Interviewer: Which surface does this nanobody cover on its target, a Cellulomonas acyl carrier protein?
Target: MTAQDVTRHGPGTGPEEIRAVVLRYLARYVDDVAVLDRERLISDGWLDSLAAIGLVAHLERSFGLEVGDEDLELTNFDSLDAVTALVVRKLAG
Starting nanobody, numbered sequentially: QVQLQESGGGLVQPGGSLRLSCAASGDFFSIDLVGWYRQAPGHQRELVAVKTSTSATGYTESVKGRFTISRDNARKMVYLQMNSLKPEDTAVYYCNAEKDGFPFLGEEDFAYWGQGTQVTVSS

Predicted starting complex, target first:
């Protein structure tokens, strides 16, 4: 088992486990994690578009995936669910 | 640890171009984010451009379409191509590297910085 083998389905790669990883990272931007379920992360000002690139770097290291410029659309990053769905899609790909 | 050294700054006319280079030494492969910041006199240091170790990039709004960040992992280089320069781009430009996807908010404890290179845009 090499480091590349974990990139297919890293530890806890079901949607809920992926969501938990994303939530843990995003929790640094809010006082109350319940905000992440209700608010638009970028549109409502919780995460600026440059900070989203830091999130991308975290996702790439955590899951062994590549997020390219074509993935950097508001609809992929404007909610916890959207980011989770992006990761699910990239891991399936 | 990583050491960064910028070069390529100088005096240029409005509308001109410059290419900044940042040479890294040390453990560059552990770096998740590279970026360029700038600081004009009397202003706070601001992030200009950022790039992951793969392909994603981000730019502050005032430079989109004019500046391009790039990274050559084999040569341990980070570049900032600066086109259509304006007087408001005048600043000291700093190369930055951050490990582990740590927040790129410029917190010195978890980031490596170069010493800066002056860019002056004047008619």
């Amino acid at each position: 088992m090499t480091a590349q083998d974990v990139t297919r389905h890293g530890p806890g790669t079901g949607p809920e486990e992926i969501r938990a990883v994303v939530l843990r990272y995003l929790a640094r931007y809010v006082d109350d994690v319940a905000v992440l379920d209700r608010e638009r992360l970028i549109s409502d000002g919780w995460l600026d578009s440059l900070a989203a690139i830091g999130l991308v770097a975290h996702l790439e290291r955590s899951f062994g995936l590549e997020v390219g410029d074509e993935d950097l659309e508001l609809t992929n990053f404007d909610s916890l669910d959207a980011v989770t769905a992006l990761v699910v899609r990239k891991l399936a790909g | 640890q990583v050491q960064l050294q910028e070069s390529g700054g100088g005096l240029v006319q409005p509308g001109g171009s410059l290419r900044l280079s940042c040479a890294a030494s040390g453990d560059f492969f552990s770096i998740d984010l590279v970026g360029w910041y700038r600081q004009a006199p009397g202003h706070q240091r601001e992030l200009v451009a950022v790039k992951t170790s793969t392909s994603a990039t981000g730019y502050t709004e005032s430079v989109k379409g004019r500046f391009t960040i790039s990274r050559d992992n084999a040569r341990k280089m980070v570049y900032l191509q600066m086109n259509s320069l304006k007087p408001e781009d005048t600043a000291v430009y700093y190369c930055n590297a951050e490990k582990d996807g740590f927040p790129f908010l410029g917190e010195e404890d978890f980031a490596y910085w170069g010493q800066g290179t002056q860019v002056t845009v004047s008619s």

Designer: A largely helical face, with the target's Leu50, Ile53, Val56 and Ala57 forming a nonpolar patch beside charged Glu60, Arg61 and Glu66. Every structure and binding outcome here is computed, not measured.

Interviewer: The binder's Gly58, in CDR2, grazes the target's Leu50 and Ile53. Would you expect G58I to loosen the hold?

Designer: No, it is predicted to tighten it. Isoleucine packs against the target's Ser49 and Ile53, probably filling space glycine leaves empty. This mutant becomes the incumbent, our best so far.

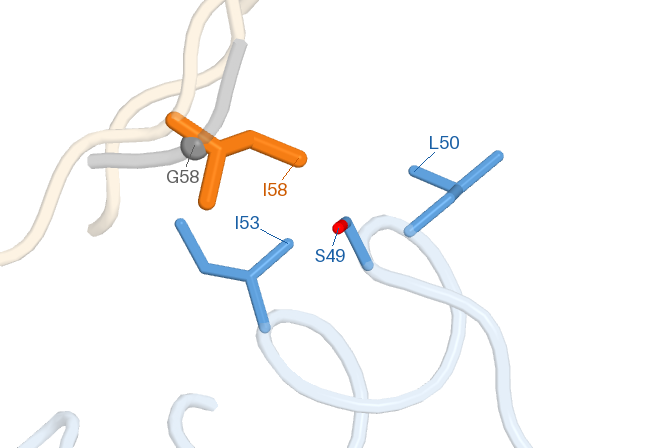
G58I beside target Ser49, Leu50 and Ile53, with the old side chain gray, the new orange and target residues blue. Dashes in these pictures mark polar contacts in a single prediction; only those that persist from model to model count as bonds in the text.

Interviewer: Where does I58G with F102E and A111D stand? In CDR3, Phe102 touches the target's Arg24 and His58; Ala111 has no steady partner.

Designer: Far behind the incumbent, with no reliable pose predicted. Losing two nonpolar contact residues may explain it.

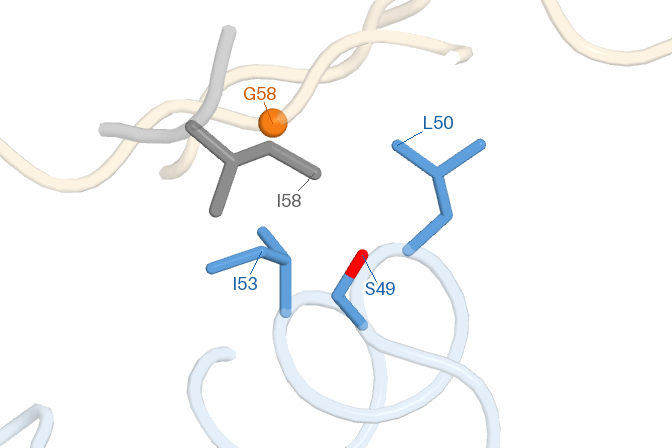
I58G near target Ser49, Leu50 and Ile53.

Interviewer: CDR3's Asp100 hydrogen-bonds to the target's His58. With D100Y, which way would binding move?

Designer: Probably nowhere, so the incumbent stays. Tyrosine only brushes His58, suggesting that bond is dispensable.

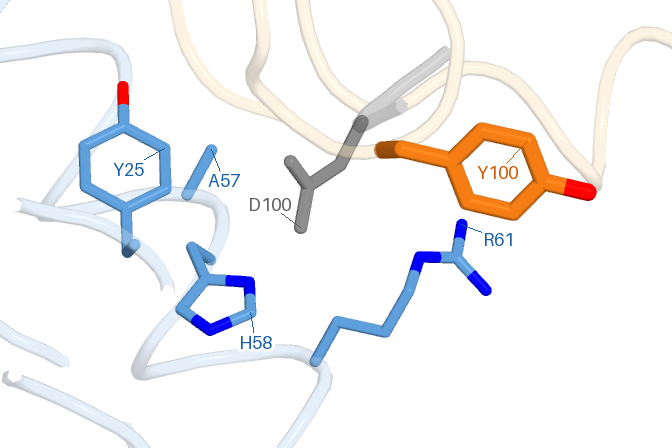
D100Y near target Tyr25, Ala57, His58 and Arg61.

Interviewer: CDR2's Thr52 rests on the target's Ile53. If T52A were the only difference, would binding remain the same?

Designer: No, predicted binding falls sharply, with no convincing pose. In this setting, threonine's extra bulk may support the packing.

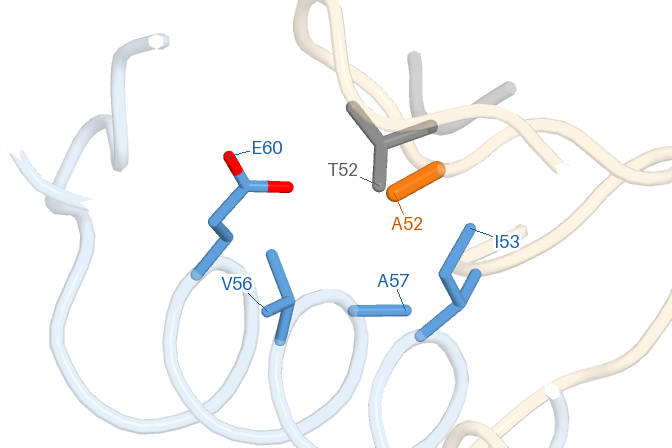
T52A near target Ile53, Val56, Ala57 and Glu60.

Interviewer: Does it bind better with E98A, K99L and D100Y? Of these CDR3 residues, only Asp100 has a steady partner, the target's His58.

Designer: Yes, predicted binding improves, and all three carry forward. Tyr100 leans on the target's Arg61, while the binder's Phe104 gains packing on Leu50 and Gly54 and a backbone hydrogen bond to Tyr25. Ala98 and Leu99 make no lasting contact, so they may act by reshaping the loop.

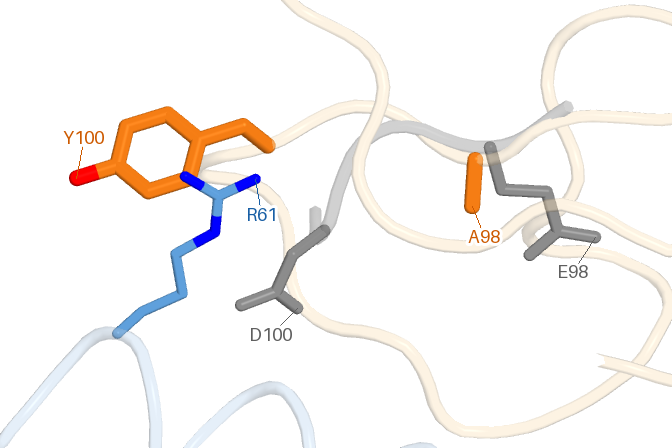
D100Y and E98A with target Arg61, the old binder overlaid on the new pose.

Interviewer: Would A56V, I58V and G106V loosen the hold? Ala56 skims the target's Ile53, Val56 and Leu72, Ile58 covers Ser49, Leu50 and Ile53, and Gly106 grazes Leu50.

Designer: Yes, greatly, in the prediction, and no dependable pose emerges. Two small positions may become crowded while position 58 loses reach.

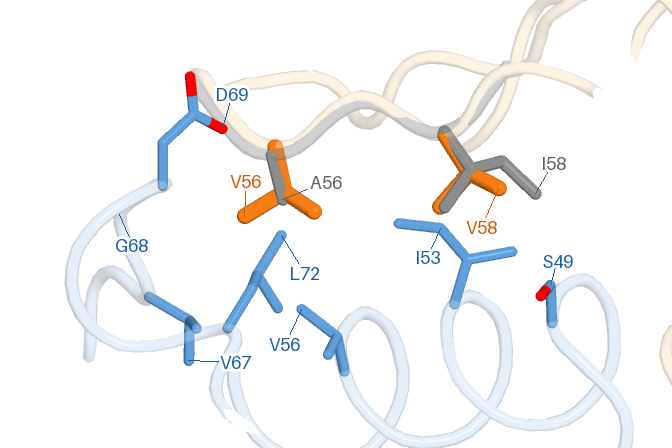
A56V and I58V near target Ser49, Ile53, Val56, Asp69 and Leu72.

Interviewer: Where does S55G with L105P stand? Ser55 hydrogen-bonds to the target's Glu66, and Leu105 touches its Arg28 and Tyr29.

Designer: Far behind, with no trustworthy pose computed. Glycine removes a hydroxyl and proline constrains CDR3; either could be responsible.

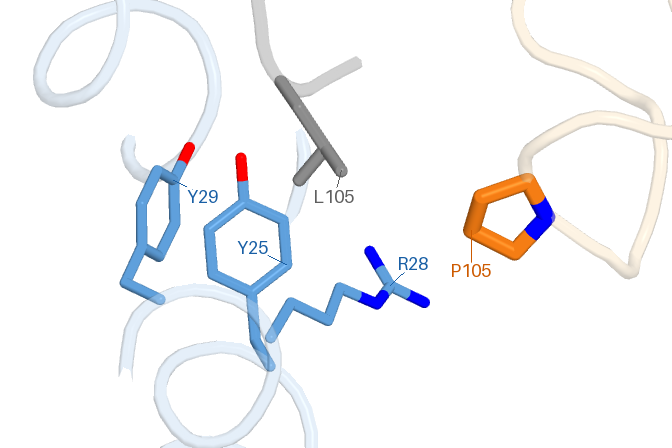
L105P overlaid on the earlier pose, near target Tyr25, Arg28 and Tyr29.

Interviewer: Which way would I31F, L33H and F104M move binding? In CDR1, Ile31 lacks a steady partner and Leu33 touches the target's Ala57; Phe104 engages its Tyr25, Leu50 and Gly54.

Designer: Steeply downward, most likely, and the pose is uncertain. Polar histidine may suit the nonpolar patch poorly, and methionine lacks phenylalanine's flat ring.

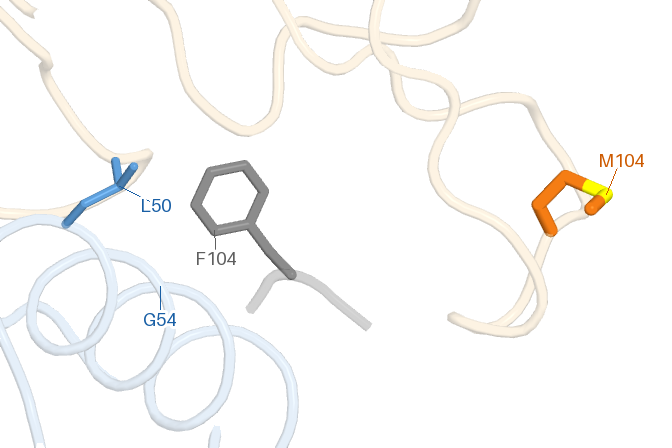
F104M overlaid on the earlier pose, near target Leu50 and Gly54.

Interviewer: Would binding stay the same with I58G, Y100D and P103L? Ile58 covers the target's Ser49, Leu50 and Ile53, Tyr100 its Arg61, and Pro103 its Arg28.

Designer: No, it is predicted to decrease. Asp100 regains its bond to the target's His58, but Gly58 hardly reaches the patch and Leu103 finds no partner. Lost packing plausibly contributes.

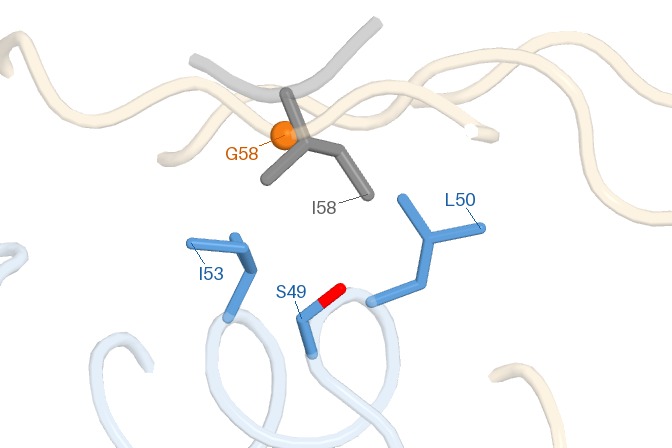
I58G beside target Ser49, Leu50 and Ile53.

Interviewer: Is binding better with T52S, S55G and L105P? The old residues meet the target's Ile53, Glu66, and Arg28 with Tyr29, respectively.

Designer: No, far worse as modelled, without a credible pose. The other two already fare badly together, so this says little about Ser52.

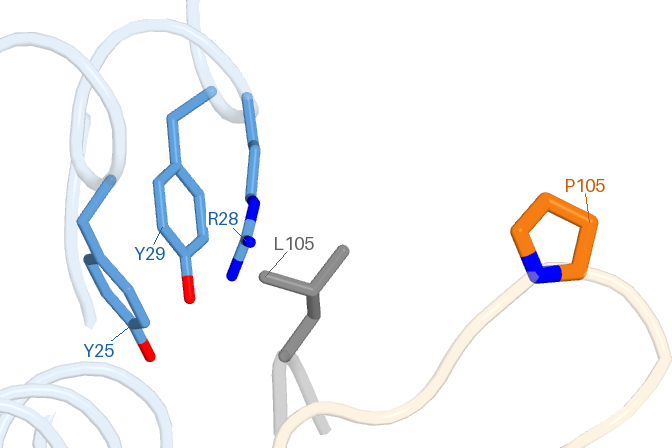
L105P placed on the earlier pose, near target Tyr25, Arg28 and Tyr29.

Interviewer: Would L33V, S55T and Y100W loosen the hold? The current residues contact the target's Ala57, Glu66 and Arg61, respectively.

Designer: Yes, a large loss is predicted. Thr55 keeps its bond and adds one to the target's Val67 backbone, and Trp100 still meets Arg61. However, Val33 scarcely reaches Ala57, and the binder's Asp32 loses its salt bridge to Arg61, possibly outweighing that gain.

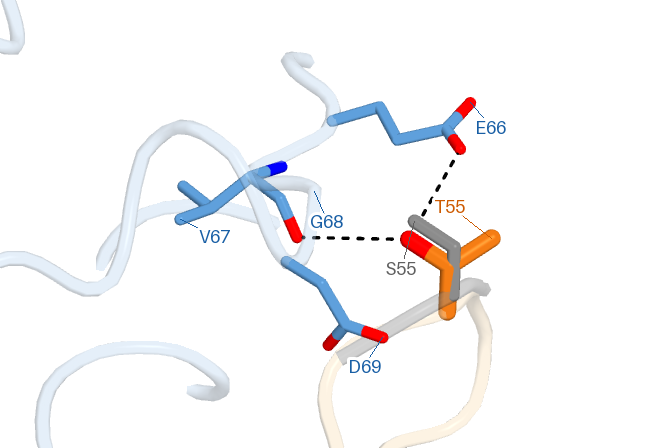
S55T near target Glu66, Val67, Gly68 and Asp69.

Interviewer: Where does T54V with T57S stand? These CDR2 threonines hydrogen-bond to the target's Glu60 and Asp69, respectively.

Designer: Behind the incumbent, by prediction. Ser57 preserves its bonds. Val54 still packs on the target's Glu60 and Glu66 but cannot hydrogen-bond, perhaps a cost when nothing compensates.

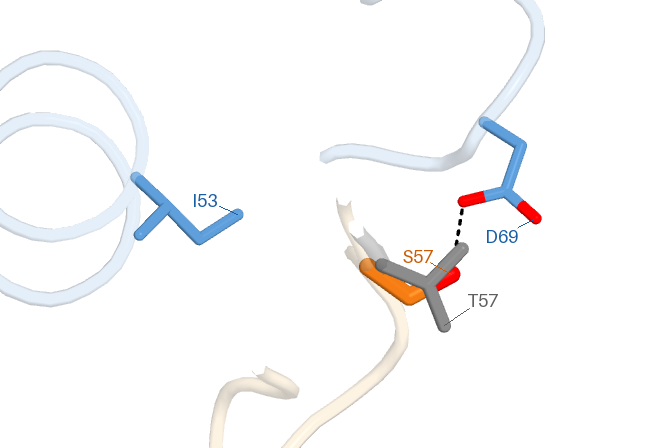
T57S near target Ile53 and Asp69.

Interviewer: Which way would S53R and T54Y move binding? Ser53 has no steady contact; Thr54 bonds to the target's Glu60 and touches Glu66.

Designer: Upward, most likely, making a new incumbent. Tyr54 lies against both glutamates without that bond, and its broad ring may compensate. The binder's Ser55 trades Glu66 for packing on Gly68 and Asp69, while Thr57 loses its bonds. Arg53 sits near the target's like-charged Arg61, so the contacts explain the gain only partly.

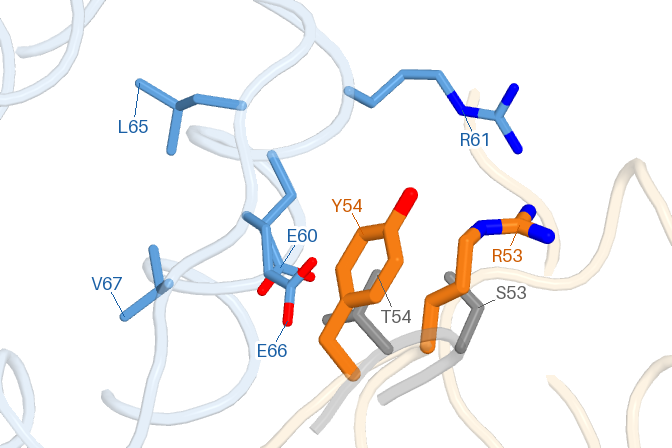
T54Y and S53R near target Glu60, Arg61, Leu65, Glu66 and Val67.

Interviewer: Would T52A, P103L and D109Y leave binding the same? Thr52 now touches the target's Ile53, Val56 and Ala57, Pro103 grazes Arg28, and Asp109 has no steady partner.

Designer: No, predicted binding increases, and all three are kept. Ala52 retains the target's Ile53, Leu103's backbone bonds to Arg28, and Tyr109 makes no stable contact. The binder's Ser55 bonds to Asp69's backbone, and Phe104 shifts toward Arg24. T52A does badly alone in an earlier design, so its effect apparently depends on its surroundings.

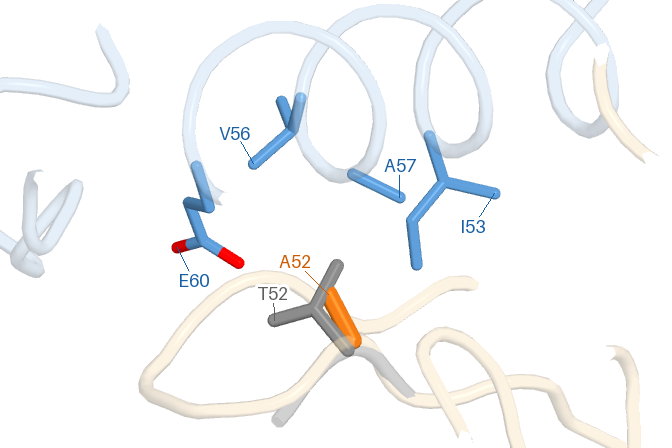
T52A beside target Ile53, Val56, Ala57 and Glu60.

Interviewer: Is binding better with D32W, Y100I and F110L? Asp32 forms a salt bridge with the target's Arg61, Tyr100 brushes His58 and Arg61, and Phe110 lacks steady contact.

Designer: No, predicted binding is much worse, with no settled pose. Losing the charge pair is a plausible cause, though not isolated.

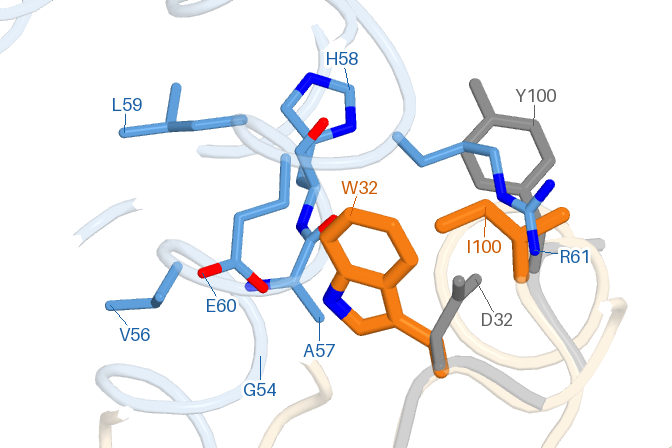
Y100I and D32W overlaid on the earlier pose, near target Ala57, His58, Glu60 and Arg61.

Interviewer: Would S30E and L103M loosen the hold? The present residues bond through their backbones to the target's Arg61 and Arg28, respectively.

Designer: No, the modelled hold is about unchanged, and the incumbent stays. Glu30 keeps its bond, which needs no particular side chain, and Met103 packs on the target's Tyr25 instead.

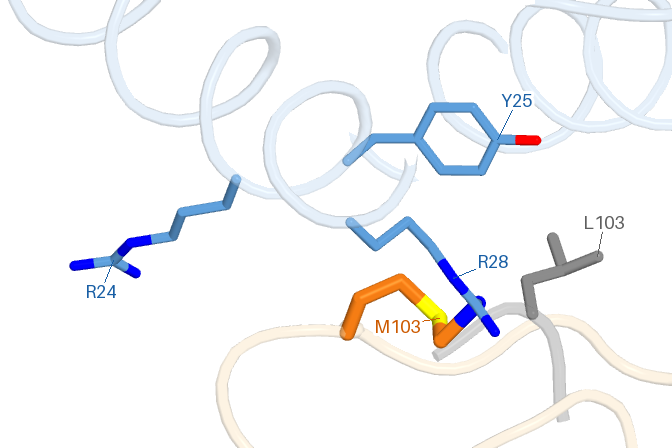
L103M near target Arg24, Tyr25 and Arg28, the old binder overlaid on the new pose.

Interviewer: CDR2's Val50 sits against the target's Ile53. Where does V50N stand?

Designer: Far behind, the prediction says. Asparagine still touches Ile53, but pressing a polar amide against hydrocarbon probably sacrifices hydration without repayment.

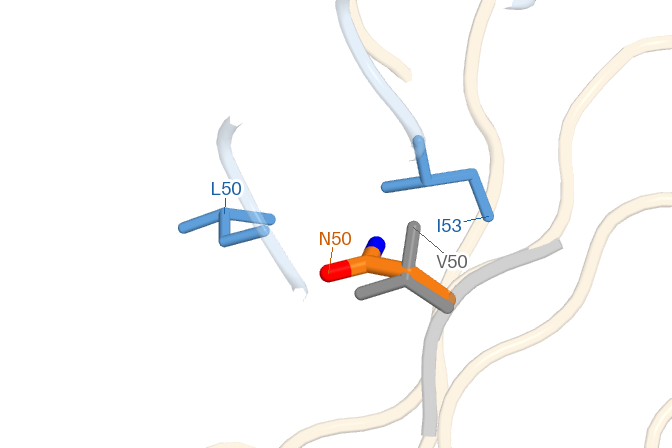
V50N near target Leu50 and Ile53.

Interviewer: Which way would Y54V, A56V and F110L move binding? Tyr54 covers the target's Glu60 and Glu66, Ala56 nestles among Ile53, Val56 and Leu72, and Phe110 has no steady partner.

Designer: Sharply downward, most likely, with no reliable pose. Valine may be too small at 54 and too large at 56, though each mutation only appears alongside others.

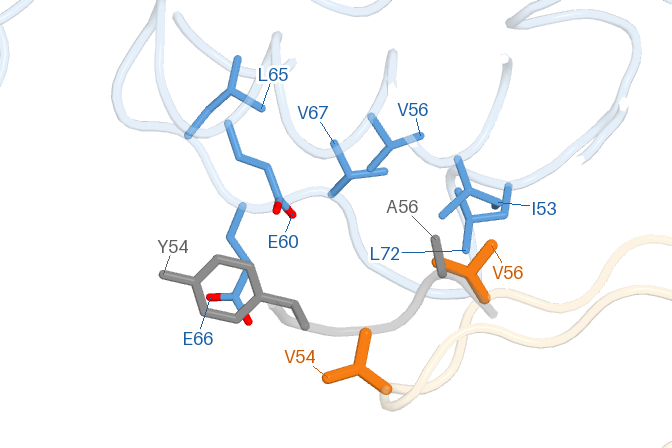
A56V and Y54V near target Ile53, Val56, Glu60, Glu66 and Leu72.

Interviewer: Would binding remain the same with I31D and L103Y? Ile31 has no steady contact, and Leu103's backbone bonds to the target's Arg28.

Designer: Yes, roughly, as predicted, so neither is kept. Neither new residue finds a lasting partner, suggesting both positions are tolerant.

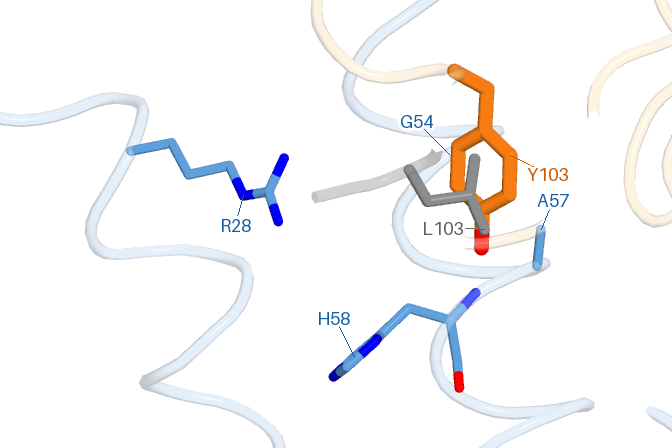
L103Y near target Arg28, Gly54, Ala57 and His58.

Interviewer: Which design is best overall?

Designer: The one carrying T52A, S53R, T54Y, G58I, E98A, K99L, D100Y, P103L and D109Y. Its interface is confidently modelled, and its predicted binding far exceeds the start's.
Final sequence: QVQLQESGGGLVQPGGSLRLSCAASGDFFSIDLVGWYRQAPGHQRELVAVKARYSATIYTESVKGRFTISRDNARKMVYLQMNSLKPEDTAVYYCNAALYGFLFLGEEYFAYWGQGTQVTVSS

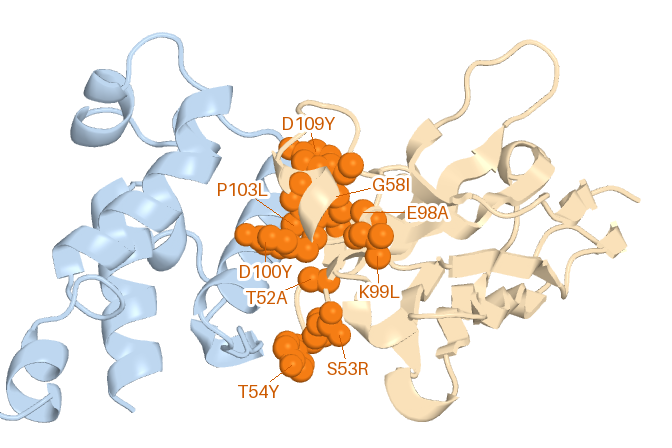
The final complex, target pale blue and binder pale orange, with side chains differing from the start as orange spheres.

Interviewer: What does this target want from a binder?

Designer: The predictions favor nonpolar cover around the target's Ile53, supplied by the binder's Leu33, Val50, Ile58 and small Ala56. The evidence is cleanest at 50 and 58, each changed alone. Around that core, they favor the binder's Asp32 paired with the target's Arg61, Tyr54 across Glu60 and Glu66, Ser55 by Asp69, and Phe104 against Arg24 and His58. Binder positions 30, 31 and 103 look tolerant, while 52 depends on context. Avoid a polar residue at 50 or glycine at 58 and, more tentatively, extra bulk at 56, losing the acid at 32, or pairing Gly55 with Pro105.